# Substitutions in a nanobody directed at a bacterial DUF1896 protein

The starting design is a nanobody (VHH) modelled against helices and an adjoining loop of a bacterial DUF1896 domain-containing protein.

Target sequence: MKQSDNMQELSYYGLYLRDYLQENRFEQASDADFISSRATLAAETFGWARCEGYSVDGAQELAMEALLDGLHRSAYALLTDVLENEFEGEVPLEAREATTEALLPQVRQLCAQSERTEESLYTEITGIVVLYLERHDI

Starting nanobody: ELQLVESGGGLVQAGGSLTVSCAASGFTLSSFIMHWSRQAPGKERELVATILKSGRLWYADTVKGRFTISRDNAKNTLYLQMNSLKPEDTAMYYCARRDRGNGLKTYWGQGTQVTVSG

Backbone model:
Amino acid sequence: MKQSDNMQELSYYGLYLRDYLQENRFEQASDADFISSRATLAAETFGWARCEGYSVDGAQELAMEALLDGLHRSAYALLTDVLENEFEGEVPLEAREATTEALLPQVRQLCAQSERTEESLYTEITGIVVLYLERHDI
Amino acid sequence: ELQLVESGGGLVQAGGSLTVSCAASGFTLSSFIMHWSRQAPGKERELVATILKSGRLWYADTVKGRFTISRDNAKNTLYLQMNSLKPEDTAMYYCARRDRGNGLKTYWGQGTQVTVSG
């Protein structure tokens, strides 16, 4: 029951991270241990930075970097941006959720490649959507 | 009447270059996602290159760095510049317009044959 109790008593960082993960549809949004562990890391980073002489604002910046490390690329956010900007008429609003669900796993794998820039990811995601539409003839 | 008419195909030596064209009528090219596909005998059709309404470009890995898709909006014409051609590029090349909305189809031209020898 420790995990359930931790979710009920999340710190500031824990609540922030959970909302961030949910809004951006990261798979870790339902992983209470991940959220608790990252929130603890962020709080420890803040405290450590203050001891090192950083200002409150500087320590908060470091804490947020630790909290969100590896979570800057939301596959969901990039995919929805591509669909809205490049495929508005080809994937109408009523088809958008189904298309997102179909493609999100593939886009997540692409986004996990840390060497790619966001512009490169955007271009590759457009290719994924083009191929999906050709295959489904919509 | 909506038409896509490809031209410019032919026989070319390996390592050579060729540009194929697609003249569109009945619609404005820049209002649609346009692409080139190709089909070799006995093989499935392969998407080669795409130009989005925004002008953003996408290429299949098999042609990246060798092929360039472009459009001339004044002439309502789509192009595929093919460089460093290989025998594997031999295929019928099709211009295609991706339609918009639910249940719509891709519109295809008749194709133009590209044959790479050597």
């Amino acid at each position: 029951m420790k995990q359930s109790d931790n979710m009920q008593e999340l710190s500031y960082y824990g609540l922030y991270l959970r909302d961030y993960l949910q809004e951006n549809r990261f798979e870790q949004a339902s992983d209470a241990d991940f959220i608790s562990s990252r929130a603890t890391l962020a709080a420890e980073t803040f405290g450590w930075a203050r001891c090192e002489g950083y200002s409150v604002d500087g320590a908060q910046e470091l804490a947020m970097e630790a909290l969100l490390d590896g979570l800057h690329r939301s596959a969901y956010a990039l995919l929805t941006d591509v669909l809205e900007n490049e495929f508005e008429g080809e994937v109408p609003l009523e088809a958008r959720e189904a298309t997102t669900e179909a493609l999100l796993p593939q886009v997540r794998q692409l986004c996990a490649q840390s060497e790619r820039t966001e512009e490169s990811l955007y271009t590759e995601i457009t290719g994924i959507v083009v191929l999906y539409l050709e295959r489904h003839d919509i | 009447e909506l038409q896509l008419v490809e031209s410019g195909g032919g026989l070319v030596q390996a390592g050579g270059s060729l540009t194929v064209s697609c003249a569109a009528s009945g619609f404005t090219l820049s209002s649609f996602i346009m692409h080139w596909s190709r089909q070799a005998p006995g093989k499935e059709r392969e998407l080669v290159a795409t130009i989005l309404k925004s002008g953003r470009l996408w290429y299949a890995d098999t042609v990246k760095g060798r092929f360039t898709i472009s459009r001339d909006n004044a002439k309502n014409t789509l192009y595929l510049q093919m460089n460093s051609l290989k025998p594997e590029d031999t295929a019928m090349y099709y211009c295609a317009r991706r339609d918009r909305g639910n249940g719509l189809k891709t519109y295809w031209g008749q194709g133009t044959q590209v044959t790479v020898s050597g």

Residues are numbered sequentially along each chain, not by an antibody scheme. The nanobody's CDR2 loop faces an acidic patch formed by target Glu86, Glu90 and Glu119. Nanobody Ile33, Leu47 and Leu52 cover nonpolar surface around target Phe87, Val130 and Leu131, while CDR3 lies by target Gly89 and Leu133. All structures and effects described here are computed, and none has been confirmed by experiment.

Each candidate is made from the template, the best design so far, and compared with it. Substituted residues always belong to the nanobody.

1. Asparagine 102 to tyrosine replaces a CDR3 residue that hydrogen-bonds to target Glu94. Predicted affinity is about the same, and the template stands. The tyrosine rests against target Pro92, Ala95 and Leu133, with a hydrogen bond to Tyr132 and a backbone bond to Glu90. Losing the Glu94 bond and the packing of nanobody Arg100 may offset these gains.

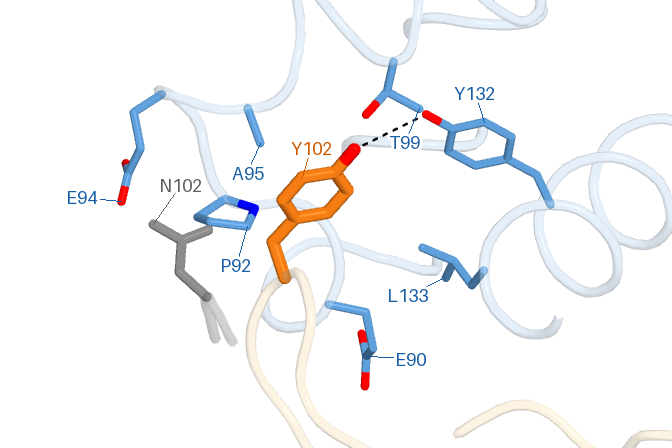
Asparagine 102 to tyrosine, with the old side chain gray, the new one orange, and target residues including Glu94, Tyr132 and Leu133 blue. These views use one predicted model apiece and draw its polar contacts as dashes; the text goes by what most predictions agree on, which may be fewer bonds.

2. Arginine 56 to tyrosine alters a CDR2 residue that forms salt bridges with target Glu86 and Glu119, lies against Tyr122 and hydrogen-bonds to Thr123. The substitution is predicted to impair binding. The candidate cannot be placed reliably, plausibly because a neutral ring cannot replace a positive charge between two carboxylates.

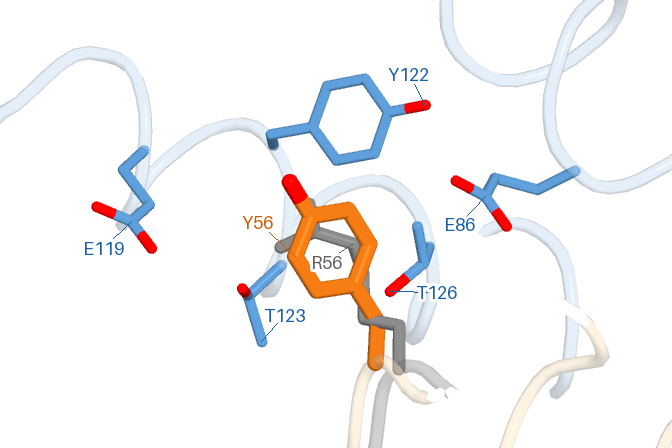
Arginine 56 to tyrosine, near target Glu86, Glu119, Tyr122 and Thr123.

3. Lysine 53 to asparagine changes the CDR2 salt-bridge partner of target Glu90. Predicted affinity falls sharply, and the position of the nanobody becomes uncertain. Asparagine is shorter and uncharged, so loss of the ion pair is the likely cause.

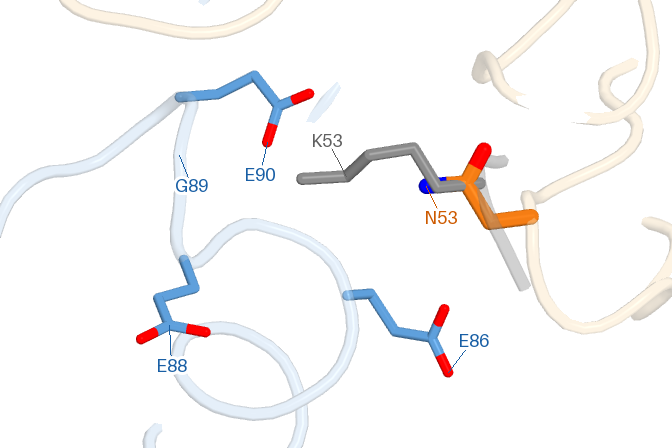
Lysine 53 to asparagine, near target Glu86, Glu88 and Glu90.

4. Serine 54 to glutamine lengthens a CDR2 side chain that hydrogen-bonds to target Glu86. The calculation disfavors this candidate and gives no dependable picture of its contacts. Glutamine may fail to reproduce the bond of the small hydroxyl while offering nothing in its place.

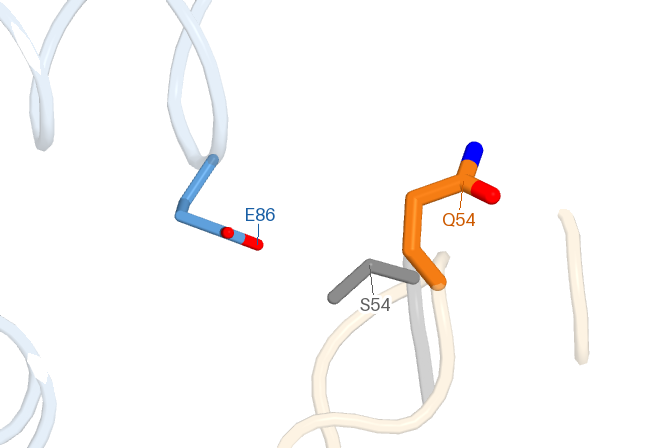
Serine 54 to glutamine, beside target Glu86.

5. Arginine 56 to glycine removes the side chain that bridges target Glu86 and Glu119. Binding is predicted to be greatly impaired, and no trustworthy arrangement emerges. Glycine gives up packing surface as well as charge, which may be why it fares worse than tyrosine.

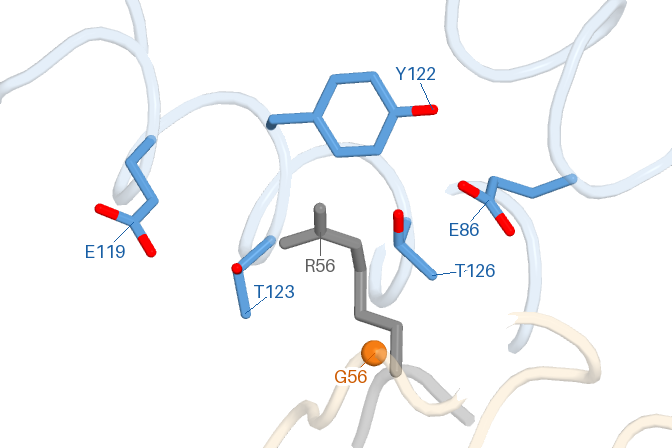
Arginine 56 to glycine, with target Glu86, Glu119 and Tyr122.

6. Arginine 100 to serine is combined with glycine 101 to threonine in CDR3. The arginine rests on target Gly89 and Glu90, and the glycine shares a backbone hydrogen bond with Gly89. Predicted affinity falls. The new contacts are uncertain, and although lost packing or a less flexible loop could be responsible, the two substitutions cannot be judged separately.

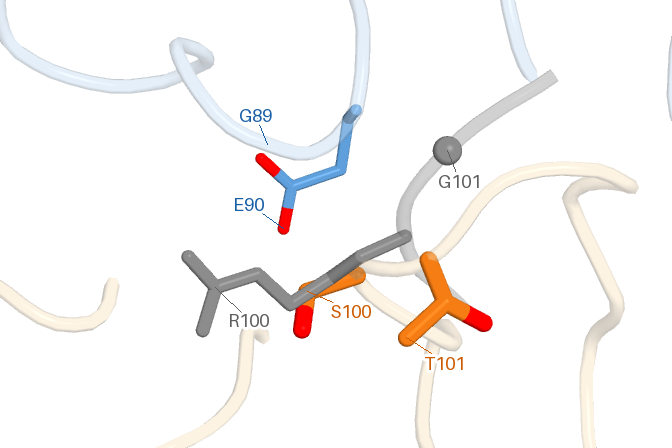
Arginine 100 to serine and glycine 101 to threonine, near target Gly89 and Glu90.

7. Arginine 98 to lysine accompanies lysine 105 to asparagine, both in CDR3. Arg98 lies against target Leu133 and hydrogen-bonds to its backbone, while Lys105 only grazes target Asp137. The calculation strongly favors the pair, and this candidate becomes the template. Lys98 still packs against Leu133, without the hydrogen bond, and Asn105 brushes target Asp137 and Ile138. Elsewhere, nanobody Trp58 gains packing and a hydrogen bond with target Glu124, Arg100 trades its packing for a backbone bond to target Glu90, and Leu52 leaves target Phe87. The interface may settle into a better fit, but neither substitution alone can be credited.

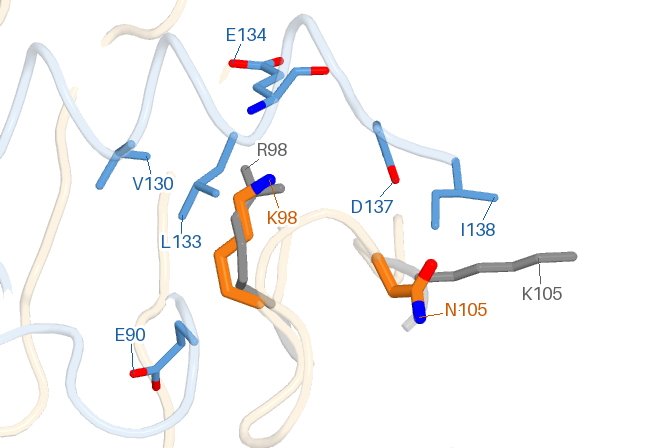
Arginine 98 to lysine and lysine 105 to asparagine, with target Leu133, Asp137 and Ile138.

8. Lysine 98 to leucine puts a branched hydrocarbon in place of the charged residue lying on target Leu133. Predicted affinity rises, and the template now carries Leu98 and Asn105. Leucine contacts both Leu133 and Glu90 of the target. Nanobody His35 gains a hydrogen bond and packing with target Glu134, and Thr50 settles against target Val130. In exchange, a salt bridge from nanobody Arg45 to Glu134 is lost, as are backbone bonds from nanobody Arg100 and Gly103 to Glu90. A nonpolar side chain probably suits the surface around Leu133 because it needs no charge stripped of water.

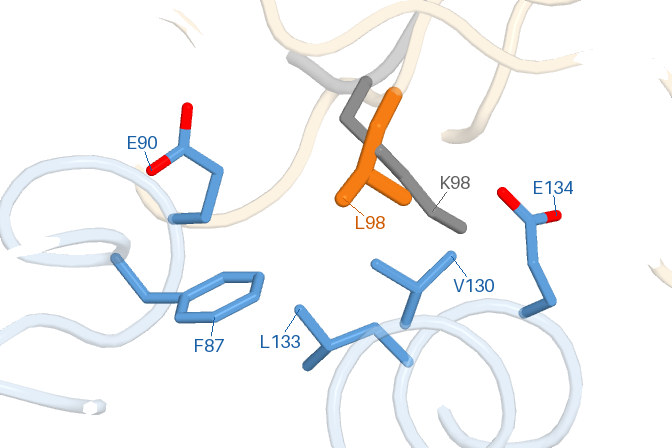
Lysine 98 to leucine, among target Phe87, Glu90, Val130, Leu133 and Glu134.

9. Tryptophan 58 to tyrosine is paired with arginine 100 to isoleucine. The CDR2 tryptophan covers target Thr123, Glu124 and Gly127 and hydrogen-bonds to Glu124, whereas the arginine now only skims target Gly89 and Glu90. This candidate is strongly disfavored by the calculation and has no reliable placement. A smaller ring may cover the helix less well, though the isoleucine could also be responsible.

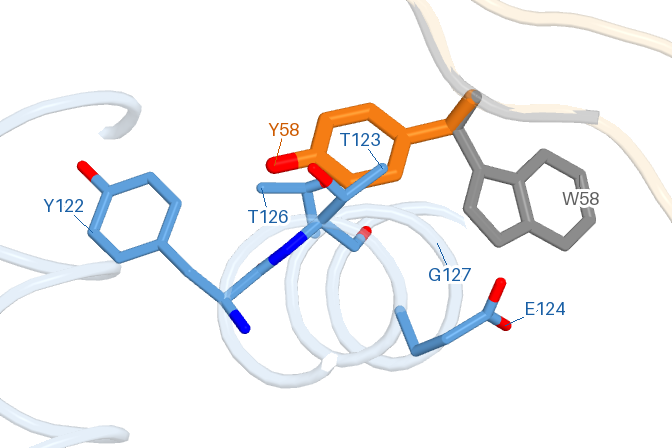
Tryptophan 58 to tyrosine, with the variant laid onto the template's pose near target Thr123, Glu124 and Gly127.

10. Arginine 100 to histidine changes only the residue in light contact with target Gly89 and Glu90. Predicted binding is essentially unchanged, so the template is kept. Histidine just reaches Glu90, which suggests that the arginine's charge contributes little here.

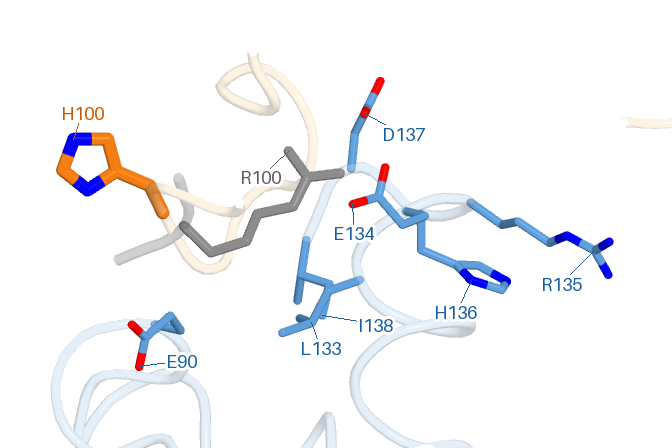
Arginine 100 to histidine, with target Glu90 and the stretch from Leu133 to Ile138.

11. Glycine 101 to aspartate comes with asparagine 105 to leucine. In the template, Gly101 makes a backbone hydrogen bond to target Glu90, and Asn105 grazes target Asp137. The calculation shows no clear preference, and neither substitution is retained. Neither new residue keeps a consistent contact with the target, so the original contacts appear dispensable in this combination.

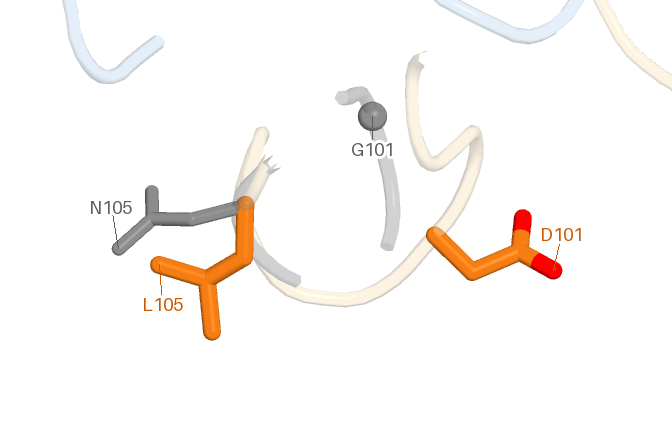
Glycine 101 to aspartate and asparagine 105 to leucine, with the template laid onto the new pose.

12. Serine 54 to lysine replaces the hydroxyl bonded to target Glu86 with a long, charged side chain. Predicted affinity holds level, and serine stays. Lysine hydrogen-bonds to the backbone of target Asn85, while nanobody Leu52 regains target Phe87. These contacts may compensate for the lost bond, so length alone is unlikely to explain the result for glutamine on the earlier template.

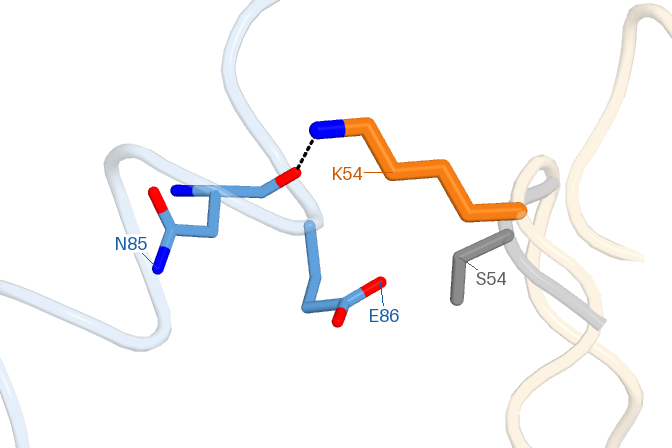
Serine 54 to lysine, beside target Asn85 and Glu86.

13. Leucine 57 to asparagine alters a CDR2 residue in marginal contact with target Thr123. The predicted effect is negligible, leaving the template as it is. Asparagine makes the same faint contact, consistent with a side chain that plays little part in the interface.

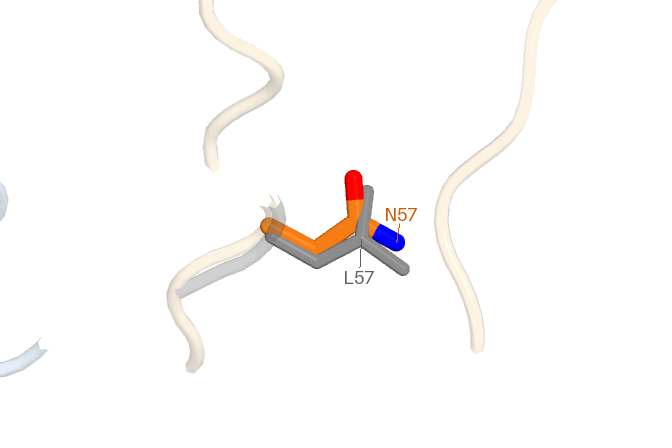
Leucine 57 to asparagine, with no target residue close enough to be drawn.

14. Arginine 100 to asparagine shortens the side chain that skims target Gly89 and Glu90. The calculation rates this candidate about equal to the template, which remains in place. Asparagine brushes the same two residues, suggesting that a neutral polar group serves as well as a charged one.

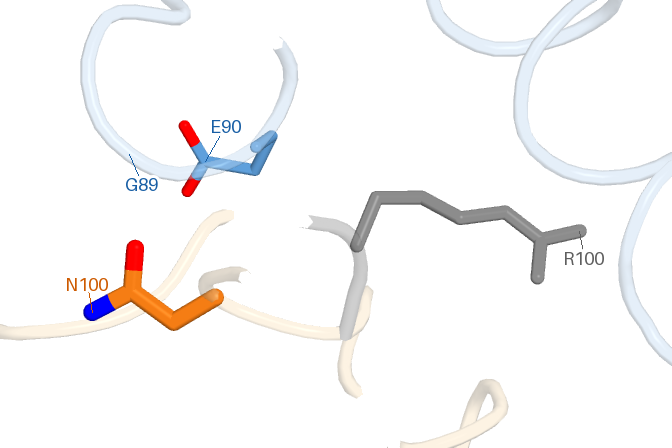
Arginine 100 to asparagine near target Gly89 and Glu90, with the template laid onto the new pose.

15. Isoleucine 33 to arginine changes the CDR1 residue seated against target Phe87 and Glu90. There is a large fall in predicted affinity, and the complex cannot be modelled with confidence. Despite the nearby glutamates, a long charged side chain probably fits poorly where a compact nonpolar one meets the phenyl ring.

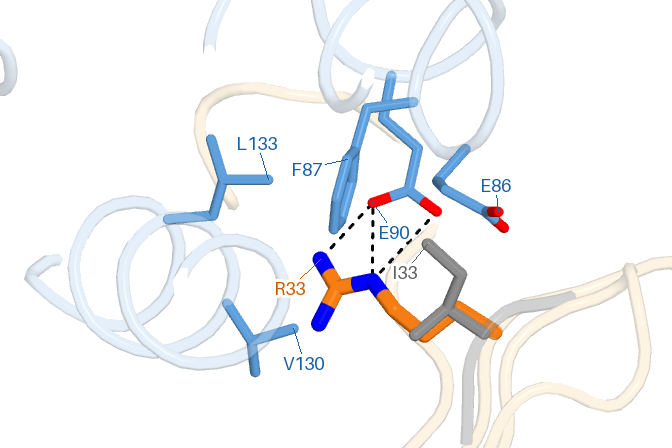
Isoleucine 33 to arginine, among target Glu86, Phe87, Glu90 and Val130.

16. Serine 31 to threonine in CDR1 is joined by asparagine 105 to glutamate. Ser31 has no persistent partner on the target, and Asn105 lightly touches target Asp137. Predicted binding hardly moves, and the pair is not carried forward. Neither new residue engages the target steadily, which probably explains the tolerance.

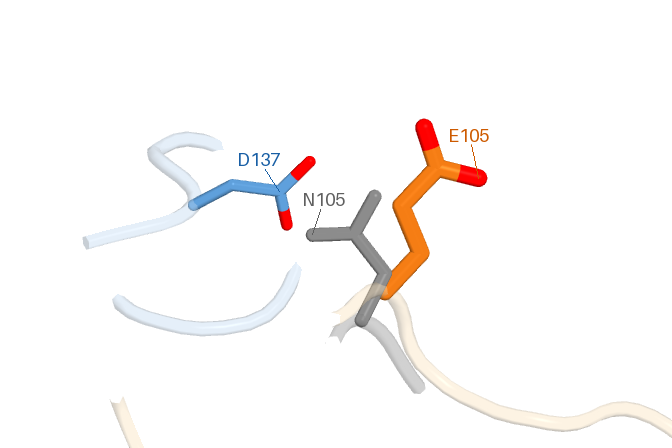
Asparagine 105 to glutamate, near target Asp137.

17. Arginine 100 to phenylalanine is made together with glycine 101 to alanine. The arginine grazes target Gly89 and Glu90, and the glycine bonds to the backbone of Glu90. The pair is predicted to impair binding severely. The nanobody adopts a different pose, with Phe100 against target Thr45, Glu65, Ala66 and Asp69 and no lasting contact for Ala101. The ring's new packing therefore does not add to the original interface, and either substitution may contribute to the shift.

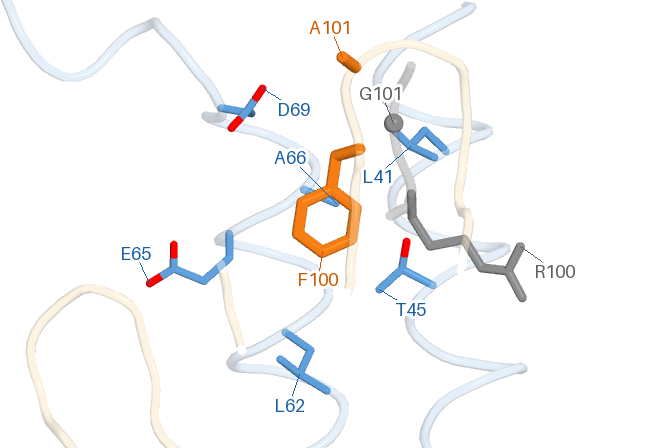
Arginine 100 to phenylalanine and glycine 101 to alanine, with the template laid onto the new pose near target Thr45, Glu65, Ala66 and Asp69.

18. Arginine 100 to tyrosine, made alone, places a phenol at the loose contact with target Gly89 and Glu90. The calculation strongly disfavors it. Tyrosine packs against both residues and nanobody Trp108 meets target Glu134, but nanobody Thr50 loses target Val130. A large ring may disturb how the nanobody sits, although these contacts do not explain so large a loss.

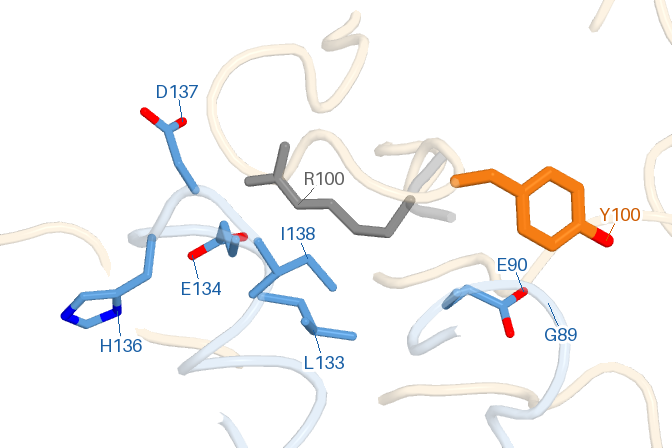
Arginine 100 to tyrosine, with target Gly89, Glu90, Leu133 and Glu134.

The best design overall is candidate 8, which differs from the start by arginine 98 to leucine and lysine 105 to asparagine. The calculation favors it strongly over the starting design, and its interface is predicted with moderate confidence.

Final nanobody: ELQLVESGGGLVQAGGSLTVSCAASGFTLSSFIMHWSRQAPGKERELVATILKSGRLWYADTVKGRFTISRDNAKNTLYLQMNSLKPEDTAMYYCARLDRGNGLNTYWGQGTQVTVSG

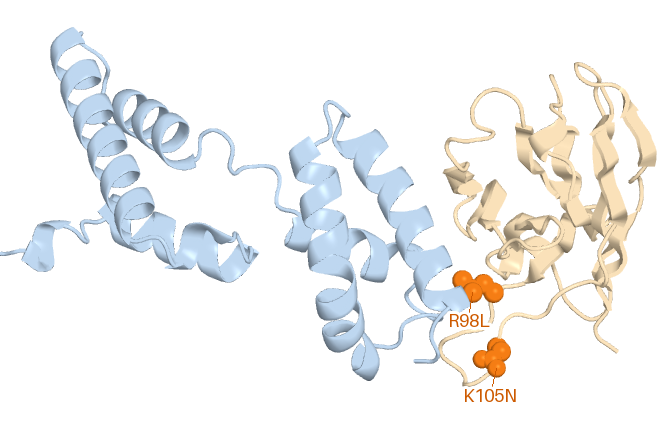
The final complex, with the target pale blue, the nanobody pale orange and the side chains that differ from the start as orange spheres.

Against this target, the predictions favor positive charge in CDR2 beside compact nonpolar packing. Nanobody Lys53 should pair with target Glu90, and Arg56 with target Glu86 and Glu119. Isoleucine at nanobody position 33 suits target Phe87, and leucine at 98 suits target Leu133. Nanobody Trp58 appears worth keeping against the helix, although it is never varied alone. Nanobody His35, Leu47, Thr50, Leu52, Lys64 and Thr106 add contacts whose importance is untested.

Nanobody positions 31, 57 and 105 appear permissive, position 54 accepts serine or lysine, and position 100 accepts arginine, histidine or asparagine. The predictions argue against removing the charge at 53 or 56, placing arginine at 33 or glutamine at 54, and putting tyrosine, or possibly other bulky hydrophobic residues, at 100.